Client: A proline sits beside a tyrosine in the site I'm looking at on urease subunit gamma from Acinetobacter baylyi.

The target sequence is: MELNPTEKDKMLIFTAGLVAERRKARGLKLNYPEAVAFISAALLEGARDGMSVAELMHYGTTLLSKSDVMDGVAEMIAEVQVEATFPDGSKLVTVHQPIV

My starting minibinder is: DEEEEEEELELTPEERRKLRRLRRRFIEMLFLLVVFGEDDEEKLLELWEEFQSYIREVRRKRRQ

Folding the sequences together gives this model.
């Protein structure tokens, strides 16, 4: 059985997010792609947990501080966007300036 | 204070197909950089901007 394109995309994000989580748990500061993956995966999981778009937009700003990432990474990430599935359909969730 | 807005875009089949390609490229590069440790963060930023630039283009077409 093959996954559809949306399922493949979510698996890639989730897998990258798990790797980033393990690196953060080891005490490593995250680089740009790791930080994006960490936040993106958390947003997808939050949507699955029943969070609204508005809740996810706030939640996405609580996940990483500047001390969790390498110098300059917070400023590189102006936005993180994921397409998530909600009871009323798929929506694009955008988190502005998630690392402060 | 910047307001965060979420707008549904009405897409043509061609626009939807292009957005899917751009999103996939970004996600695939993200995965490669994180999981396999490839060193091309500049490419990831390029793919992100290409995706966002196209979304902005589609939004402007809808306002005409």
């Amino acid at each position: 059985m093959e996954l559809n394109p949306t399922e493949k995309d979510k698996m890639l994000i989730f897998t990258a997010g798990l790797v980033a989580e393990r690196r953060k748990a080891r005490g490593l500061k995250l680089n740009y792609p790791e930080a994006v993956a960490f936040i993106s995966a958390a947003l997808l999981e939050g949507a699955r947990d029943g969070m609204s778009v508005a809740e996810l937009m706030h939640y996405g700003t609580t996940l990483l501080s500047k001390s969790d990432v390498m110098d300059g990474v917070a400023e590189m990430i102006a936005e993180v966007q994921v397409e998530a599935t909600f009871p009323d359909g798929s929506k694009l969730v955008t988190v502005h300036q998630p690392i402060v | 204070d910047e307001e965060e807005e979420e707008e549904e875009l009405e897409l043509t089949p061609e626009e939807r197909r292009k957005l899917r390609r751009l999103r996939r490229r970004f996600i695939e590069m993200l995965f490669l950089l994180v999981v396999f440790g490839e060193d091309d963060e500049e490419k990831l930023l390029e793919l992100w901007e290409e995706f966002q630039s196209y979304i902005r283009e589609v939004r402007r077409k809808r306002r005409q």

Consultant: That is the target's Pro33, next to Tyr32, and the binder's second and third helices lie against it. The structures are modelled, so read every effect on binding as a prediction. Each mutant is compared with the reference, meaning the best design so far.

Client: Before I order I27N, does it hurt binding?

Consultant: No, it's predicted to be essentially neutral. Binder Ile27, in helix 2, rests against target Asp9, Leu12 and Ile13. Asparagine keeps the latter two contacts and hydrogen-bonds to Asp9, which may offset the lost hydrophobic surface. The reference stays.

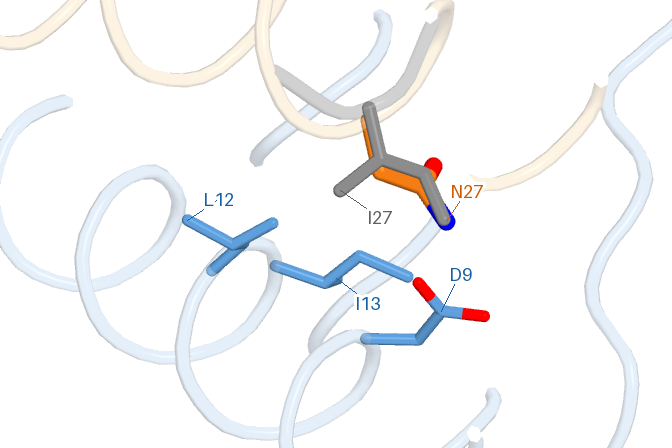
I27N with target Asp9, Leu12 and Ile13; close-ups show the old side chain gray, the new one orange and target residues blue. Here and below, any dashes link polar atoms that lie close in one sampled model; the text follows the consensus of the predictions, so the two can differ.

Client: Should I expect L44M to leave binding intact, or change it?

Consultant: Expect a change for the worse. Binder Leu44, in helix 3, touches target Tyr32 and Pro33. Methionine also reaches Val36, but the pose shifts, and binder Phe26 loses target Val36 while binder Arg23 loses its salt bridge to Glu83. Those losses may outweigh the gain, so leucine stays.

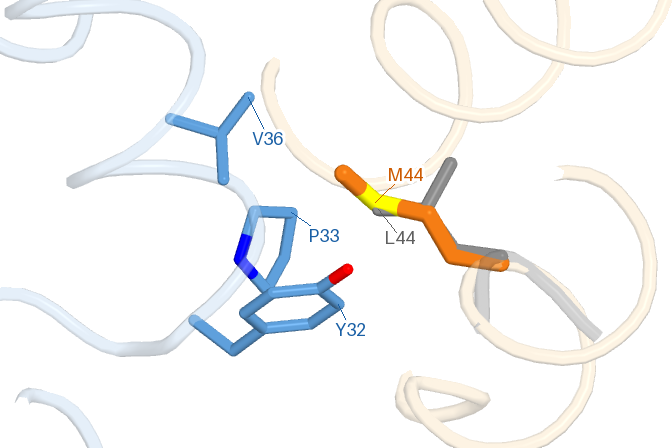
L44M with target Tyr32, Pro33 and Val36.

Client: Would it bind better or worse after E6T plus L44F?

Consultant: Neither, it's predicted to be similar. Phenylalanine keeps leucine's contacts with target Tyr32 and Pro33, while threonine gives up a glancing touch on Leu92. This pose also shifts and loses those same Val36 and Glu83 contacts, so they can't fully explain methionine's result. Neither replacement is kept.

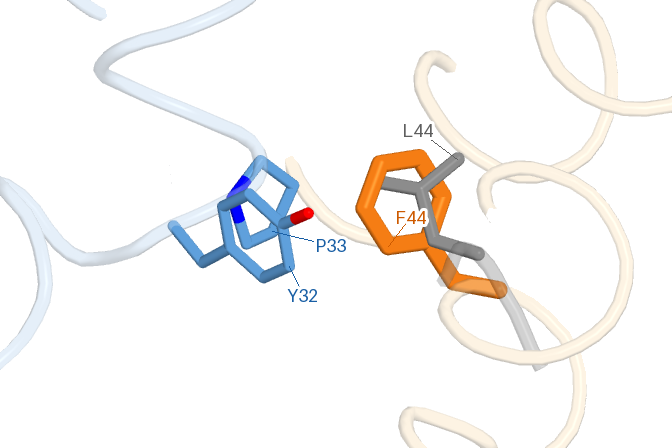
L44F with target Tyr32 and Pro33.

Client: Tag the V34E mutant: better, worse or tie.

Consultant: Far worse, by prediction. Binder Val34 nestles among target Ala16, Val19, Pro33 and Glu34, its backbone hydrogen-bonded to target Arg23. The mutant has no reliable pose, but a charge probably fits poorly in this largely nonpolar hollow.

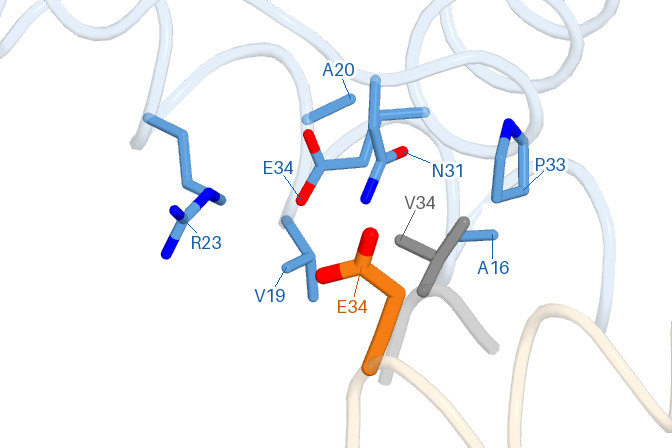
V34E with target Ala16, Val19, Arg23, Pro33 and Glu34.

Client: Before E4V goes on the order sheet, does it cost any binding?

Consultant: No, the modelled effect is neutral. Binder Glu4, in helix 1, has no steady partner, whereas valine meets target Val53, Lys91 and Leu92. Contacts with target Val36, Ala16 and Val80 disappear, perhaps cancelling the gain. The reference stands.

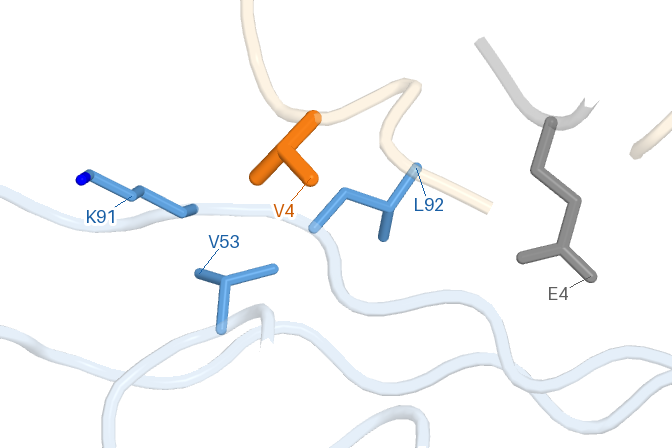
E4V with target Val53, Lys91 and Leu92, the old binder laid onto the new pose.

Client: Does L30M leave binding intact, or change it?

Consultant: It changes predicted binding slightly for the better. Binder Leu30 contacts target Pro33, Val36 and Ala37; methionine trades Pro33 for Ile13. Its longer, flexible chain may span this hydrophobic patch more comfortably. Binder Arg20 also gains a salt bridge to target Glu83. L30M enters the reference.

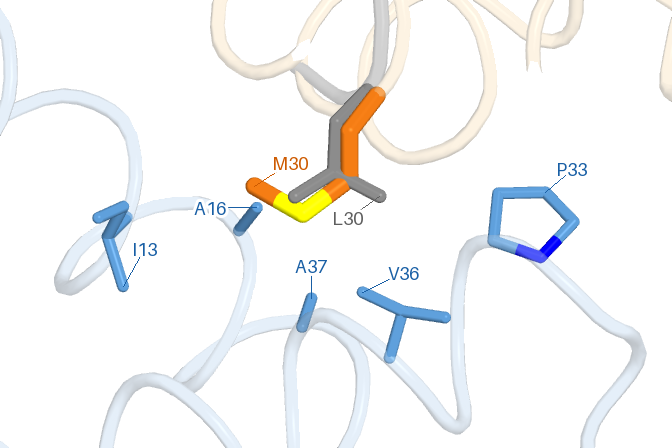
L30M with target Ile13, Pro33, Val36 and Ala37.

Client: Better or worse after Q52Y?

Consultant: Probably worse, the prediction suggests. Binder Gln52 grazes target Glu79 and Gln81, and tyrosine grazes only Glu79. Such faint contacts don't really explain the difference. Glutamine stays.

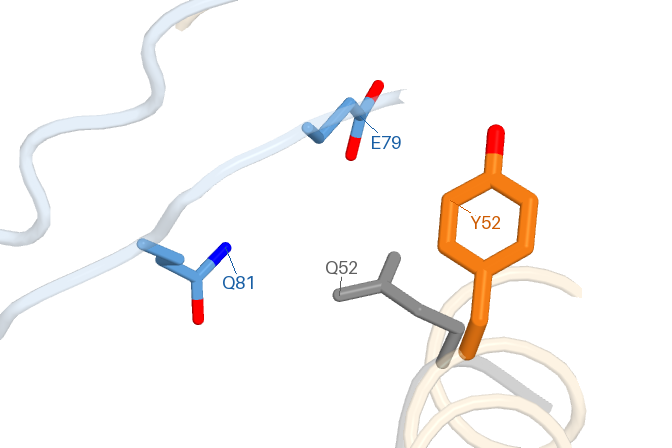
Q52Y with target Glu79 and Gln81.

Client: How would you tag R20N with R23A?

Consultant: A predicted tie. Both binder arginines form salt bridges to target Glu83, and neither new residue finds a steady partner. Binder Val34 also loses its backbone hydrogen bond. New helix 1 contacts, including a salt bridge to target Lys91, may compensate. The reference keeps its arginines.

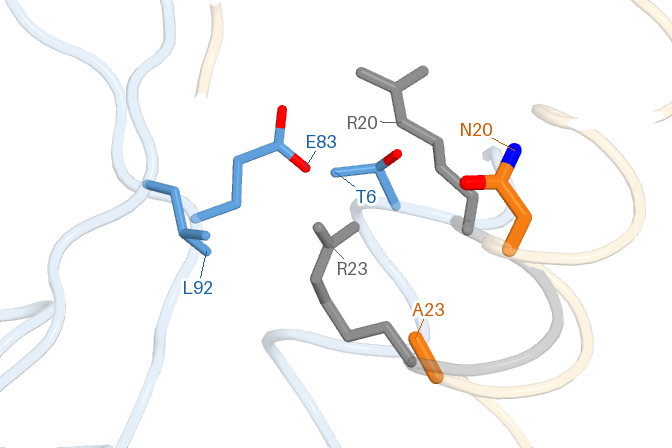
R20N and R23A with target Thr6, Glu83 and Leu92.

Client: Before I order L47F with I55R, does the pair hurt binding?

Consultant: No, it's predicted to help. Binder position 47 has no steady target contact either way. At 55, isoleucine only brushes target Gln81, while arginine forms a salt bridge with Glu79. That charge pairing is a plausible reason, though neither replacement is assessed alone. Both join the reference.

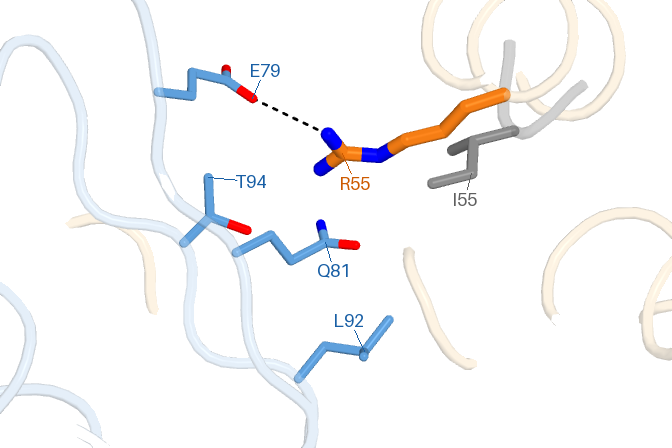
I55R with target Glu79, Gln81, Leu92 and Thr94.

Client: Should I expect Q52R to change binding?

Consultant: Yes, expect a slight improvement. In the current reference, binder Gln52 hydrogen-bonds to target Glu79; arginine merely skims Ala78 and Glu79. Extra positive charge near that acid may help even without a salt bridge. Q52R is carried forward.

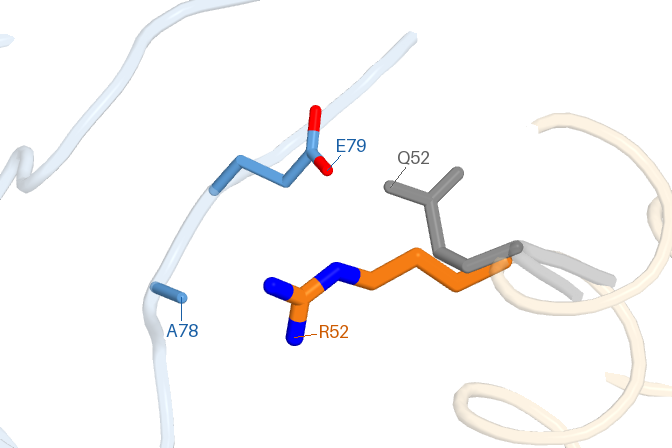
Q52R with target Ala78 and Glu79.

Client: Would it bind better or worse after V34D?

Consultant: Far worse, according to the model. Valine's fit against target Ala16, Val19, Pro33 and Glu34 gives way to no dependable pose. Aspartate is shorter than glutamate yet fares similarly, suggesting that burying an acid near target Glu34 is the trouble. Valine stays.

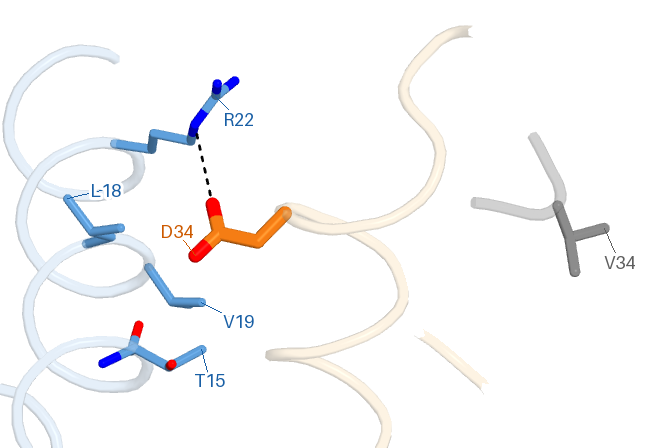
V34D with target Thr15, Leu18, Val19 and Arg22, the old binder laid onto the new pose.

Client: Tag W48L: better, worse or tie.

Consultant: Much worse, as computed. Binder Trp48 lies against target Glu79, whereas leucine scarcely reaches Tyr32. Binder Leu44 also loses target Pro33, and binder Arg24 its salt bridge to Asp9. Leucine seems a poor substitute for a broad, flat ring, so tryptophan remains.

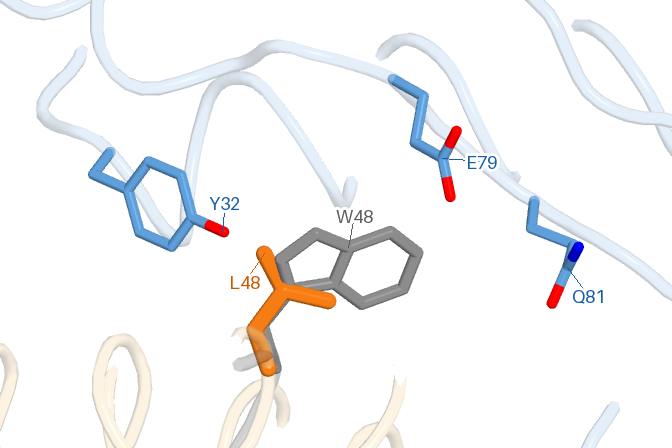
W48L with target Tyr32, Glu79 and Gln81.

Client: If I order R24T, does binding suffer?

Consultant: No, it's expected to improve slightly. Binder Arg24 forms a salt bridge with target Asp9; threonine stays against Asp9 and hydrogen-bonds instead. Binder Arg20 gains a hydrogen bond to target Thr6. A short polar side chain may satisfy the acid with less flexibility to surrender. R24T joins the reference.

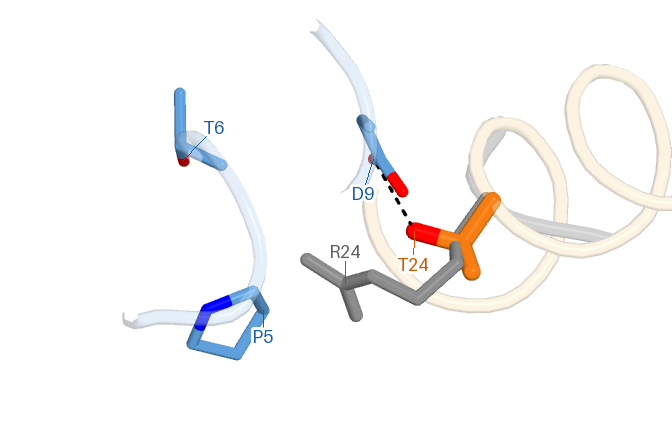
R24T with target Pro5, Thr6 and Asp9.

Client: Will E6D leave binding intact, or change it?

Consultant: Leave it intact, by prediction. Binder Glu6 has no lasting contact, and aspartate just brushes target Leu92. The charge is unchanged and the position looks peripheral. It isn't adopted.

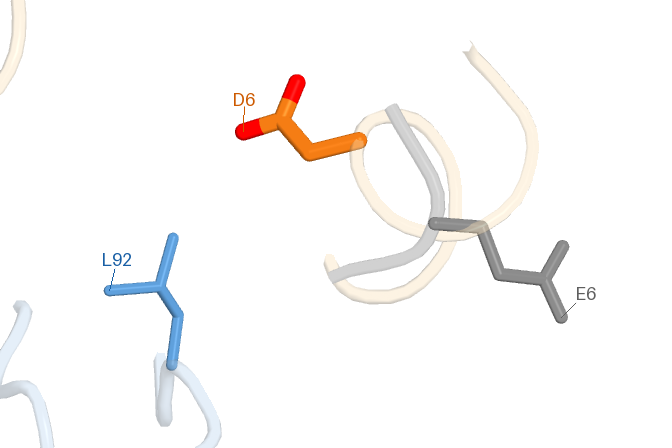
E6D with target Leu92.

Client: Is binding better or worse with W48H?

Consultant: Neither, it's modelled as similar. Histidine lies against target Glu79 as tryptophan does. Given leucine's result, a flat aromatic ring seems to matter more than sheer size or hydrophobicity. The reference retains tryptophan.

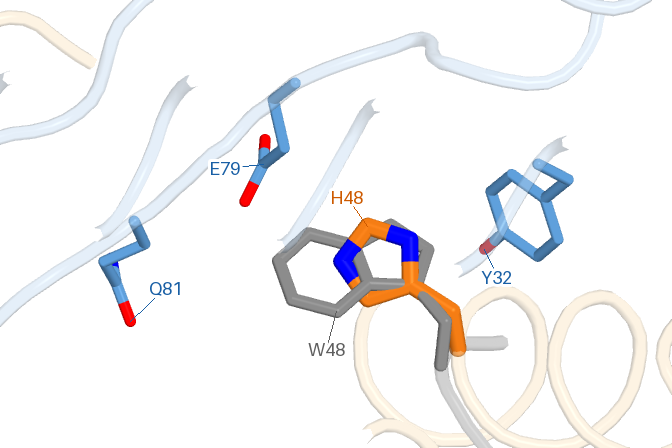
W48H with target Tyr32, Glu79 and Gln81.

Client: Which tag does D1I get?

Consultant: A computed tie. Binder Asp1, at the chain's tip, has no steady partner, and isoleucine hardly reaches target Met57. Binder Glu3 gains contacts while binder Arg20 loses its own, possibly an even trade. The reference holds.

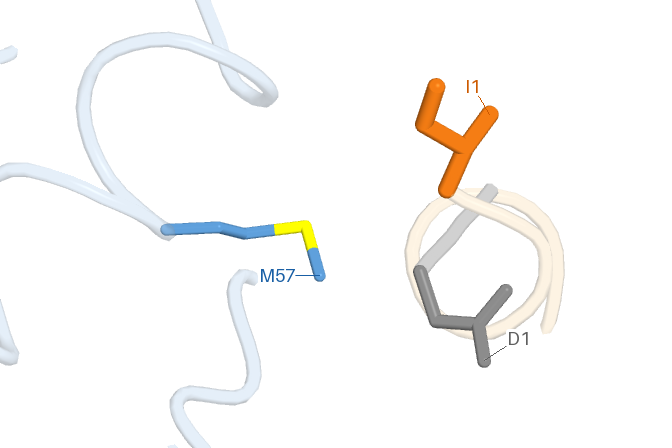
D1I with target Met57.

Client: Before I put F26V on the order sheet, does it hurt?

Consultant: Yes, predicted binding suffers. Binder Phe26 leans on target Val36, and valine, presumably too short, makes no steady contact. Binder Arg20 also loses target Thr6 and Glu83, though that happens in the neutral D1I mutant too. Phenylalanine stays.

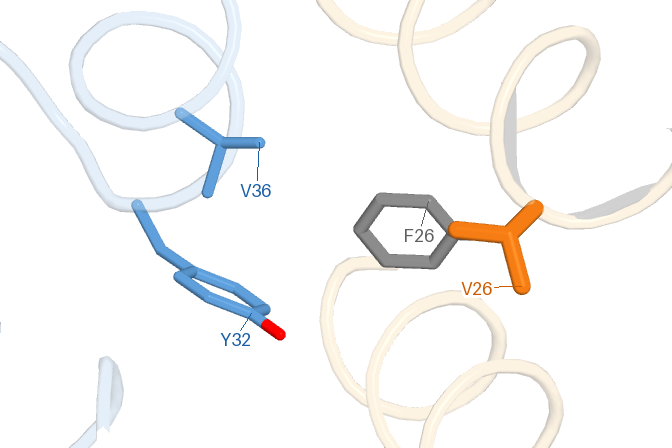
F26V with target Tyr32 and Val36.

Client: Should I expect any change from E5I?

Consultant: No, expect binding to stay intact. Binder Glu5 only grazes target Lys91, and isoleucine holds no contact, so there seems little to lose or gain. It isn't kept.

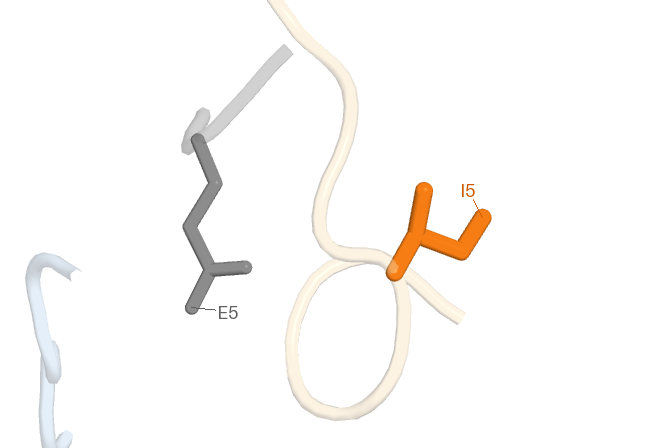
E5I, the old binder laid onto the new pose, with no target residue close enough to draw.

Client: Would the binder do better or worse after I27R?

Consultant: Worse, the model indicates. Arginine still touches target Asp9 and Ile13, adding a salt bridge to Asp9 and a hydrogen bond to Gln81's backbone. But it loses Leu12, which isoleucine and asparagine both contact, and binder Arg20 and Arg23 lose their bridges to target Glu83. The new polar bonds apparently don't repay the poorer fit. Isoleucine stays.

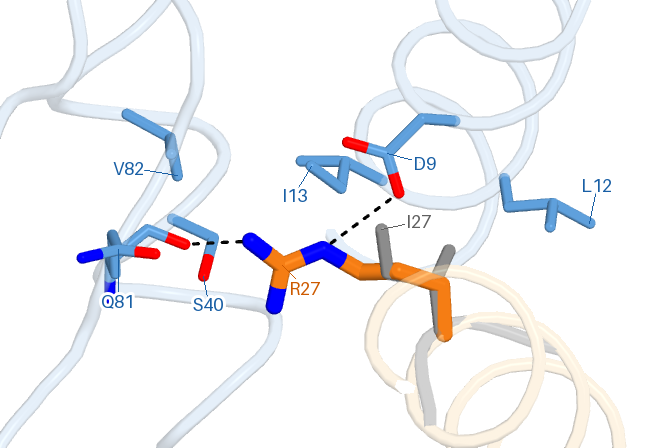
I27R with target Asp9, Leu12, Ile13 and Gln81.

Client: Which design is best overall?

Consultant: The one carrying R24T, L30M, L47F, Q52R and I55R. It is predicted to bind far better than the start, with moderate confidence in its modelled interface.

Its sequence is: DEEEEEEELELTPEERRKLRRLRTRFIEMMFLLVVFGEDDEEKLLEFWEEFRSYRREVRRKRRQ

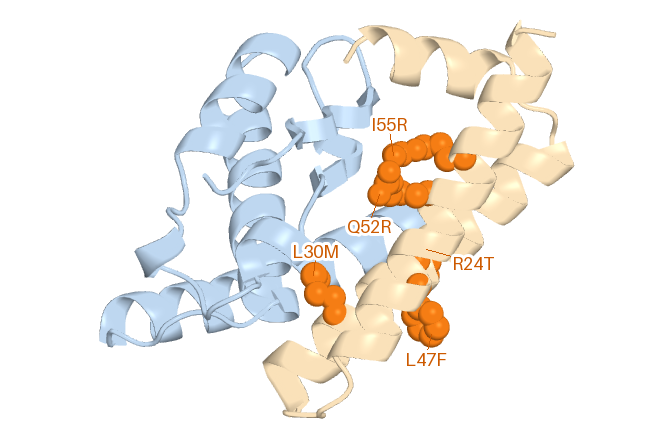
The whole final complex, target pale blue and binder pale orange, with side chains that differ from the start as orange spheres.

Client: So what does this target want from a binder?

Consultant: The predictions favor a hydrophobic face on binder helix 2: compact valine at 34 beside target Ala16, Val19 and Pro33, methionine at 30 reaching Ile13, phenylalanine at 26 reaching Val36, and an uncharged residue at 27 that keeps touching Leu12. Binder Phe31 and Leu33 extend that face, though no mutant probes them.

On helix 3, they favor leucine, or perhaps phenylalanine, at 44 against target Tyr32 and Pro33, and an aromatic ring at 48 against Glu79. Arginines at 52 and 55 appear to suit that acid, although the gain at 55 can't be separated from L47F. At the other edge, threonine at binder position 24 is slightly preferred beside target Asp9.

They argue against acids at binder position 34 and leucine at 48 above all, then valine at 26, arginine at 27, methionine at 44 and probably tyrosine at 52. Replacements near the binder's acidic N-terminus make little predicted difference. What the models reward is a well-fitted hydrophobic center with complementary polar and charged residues around its rim.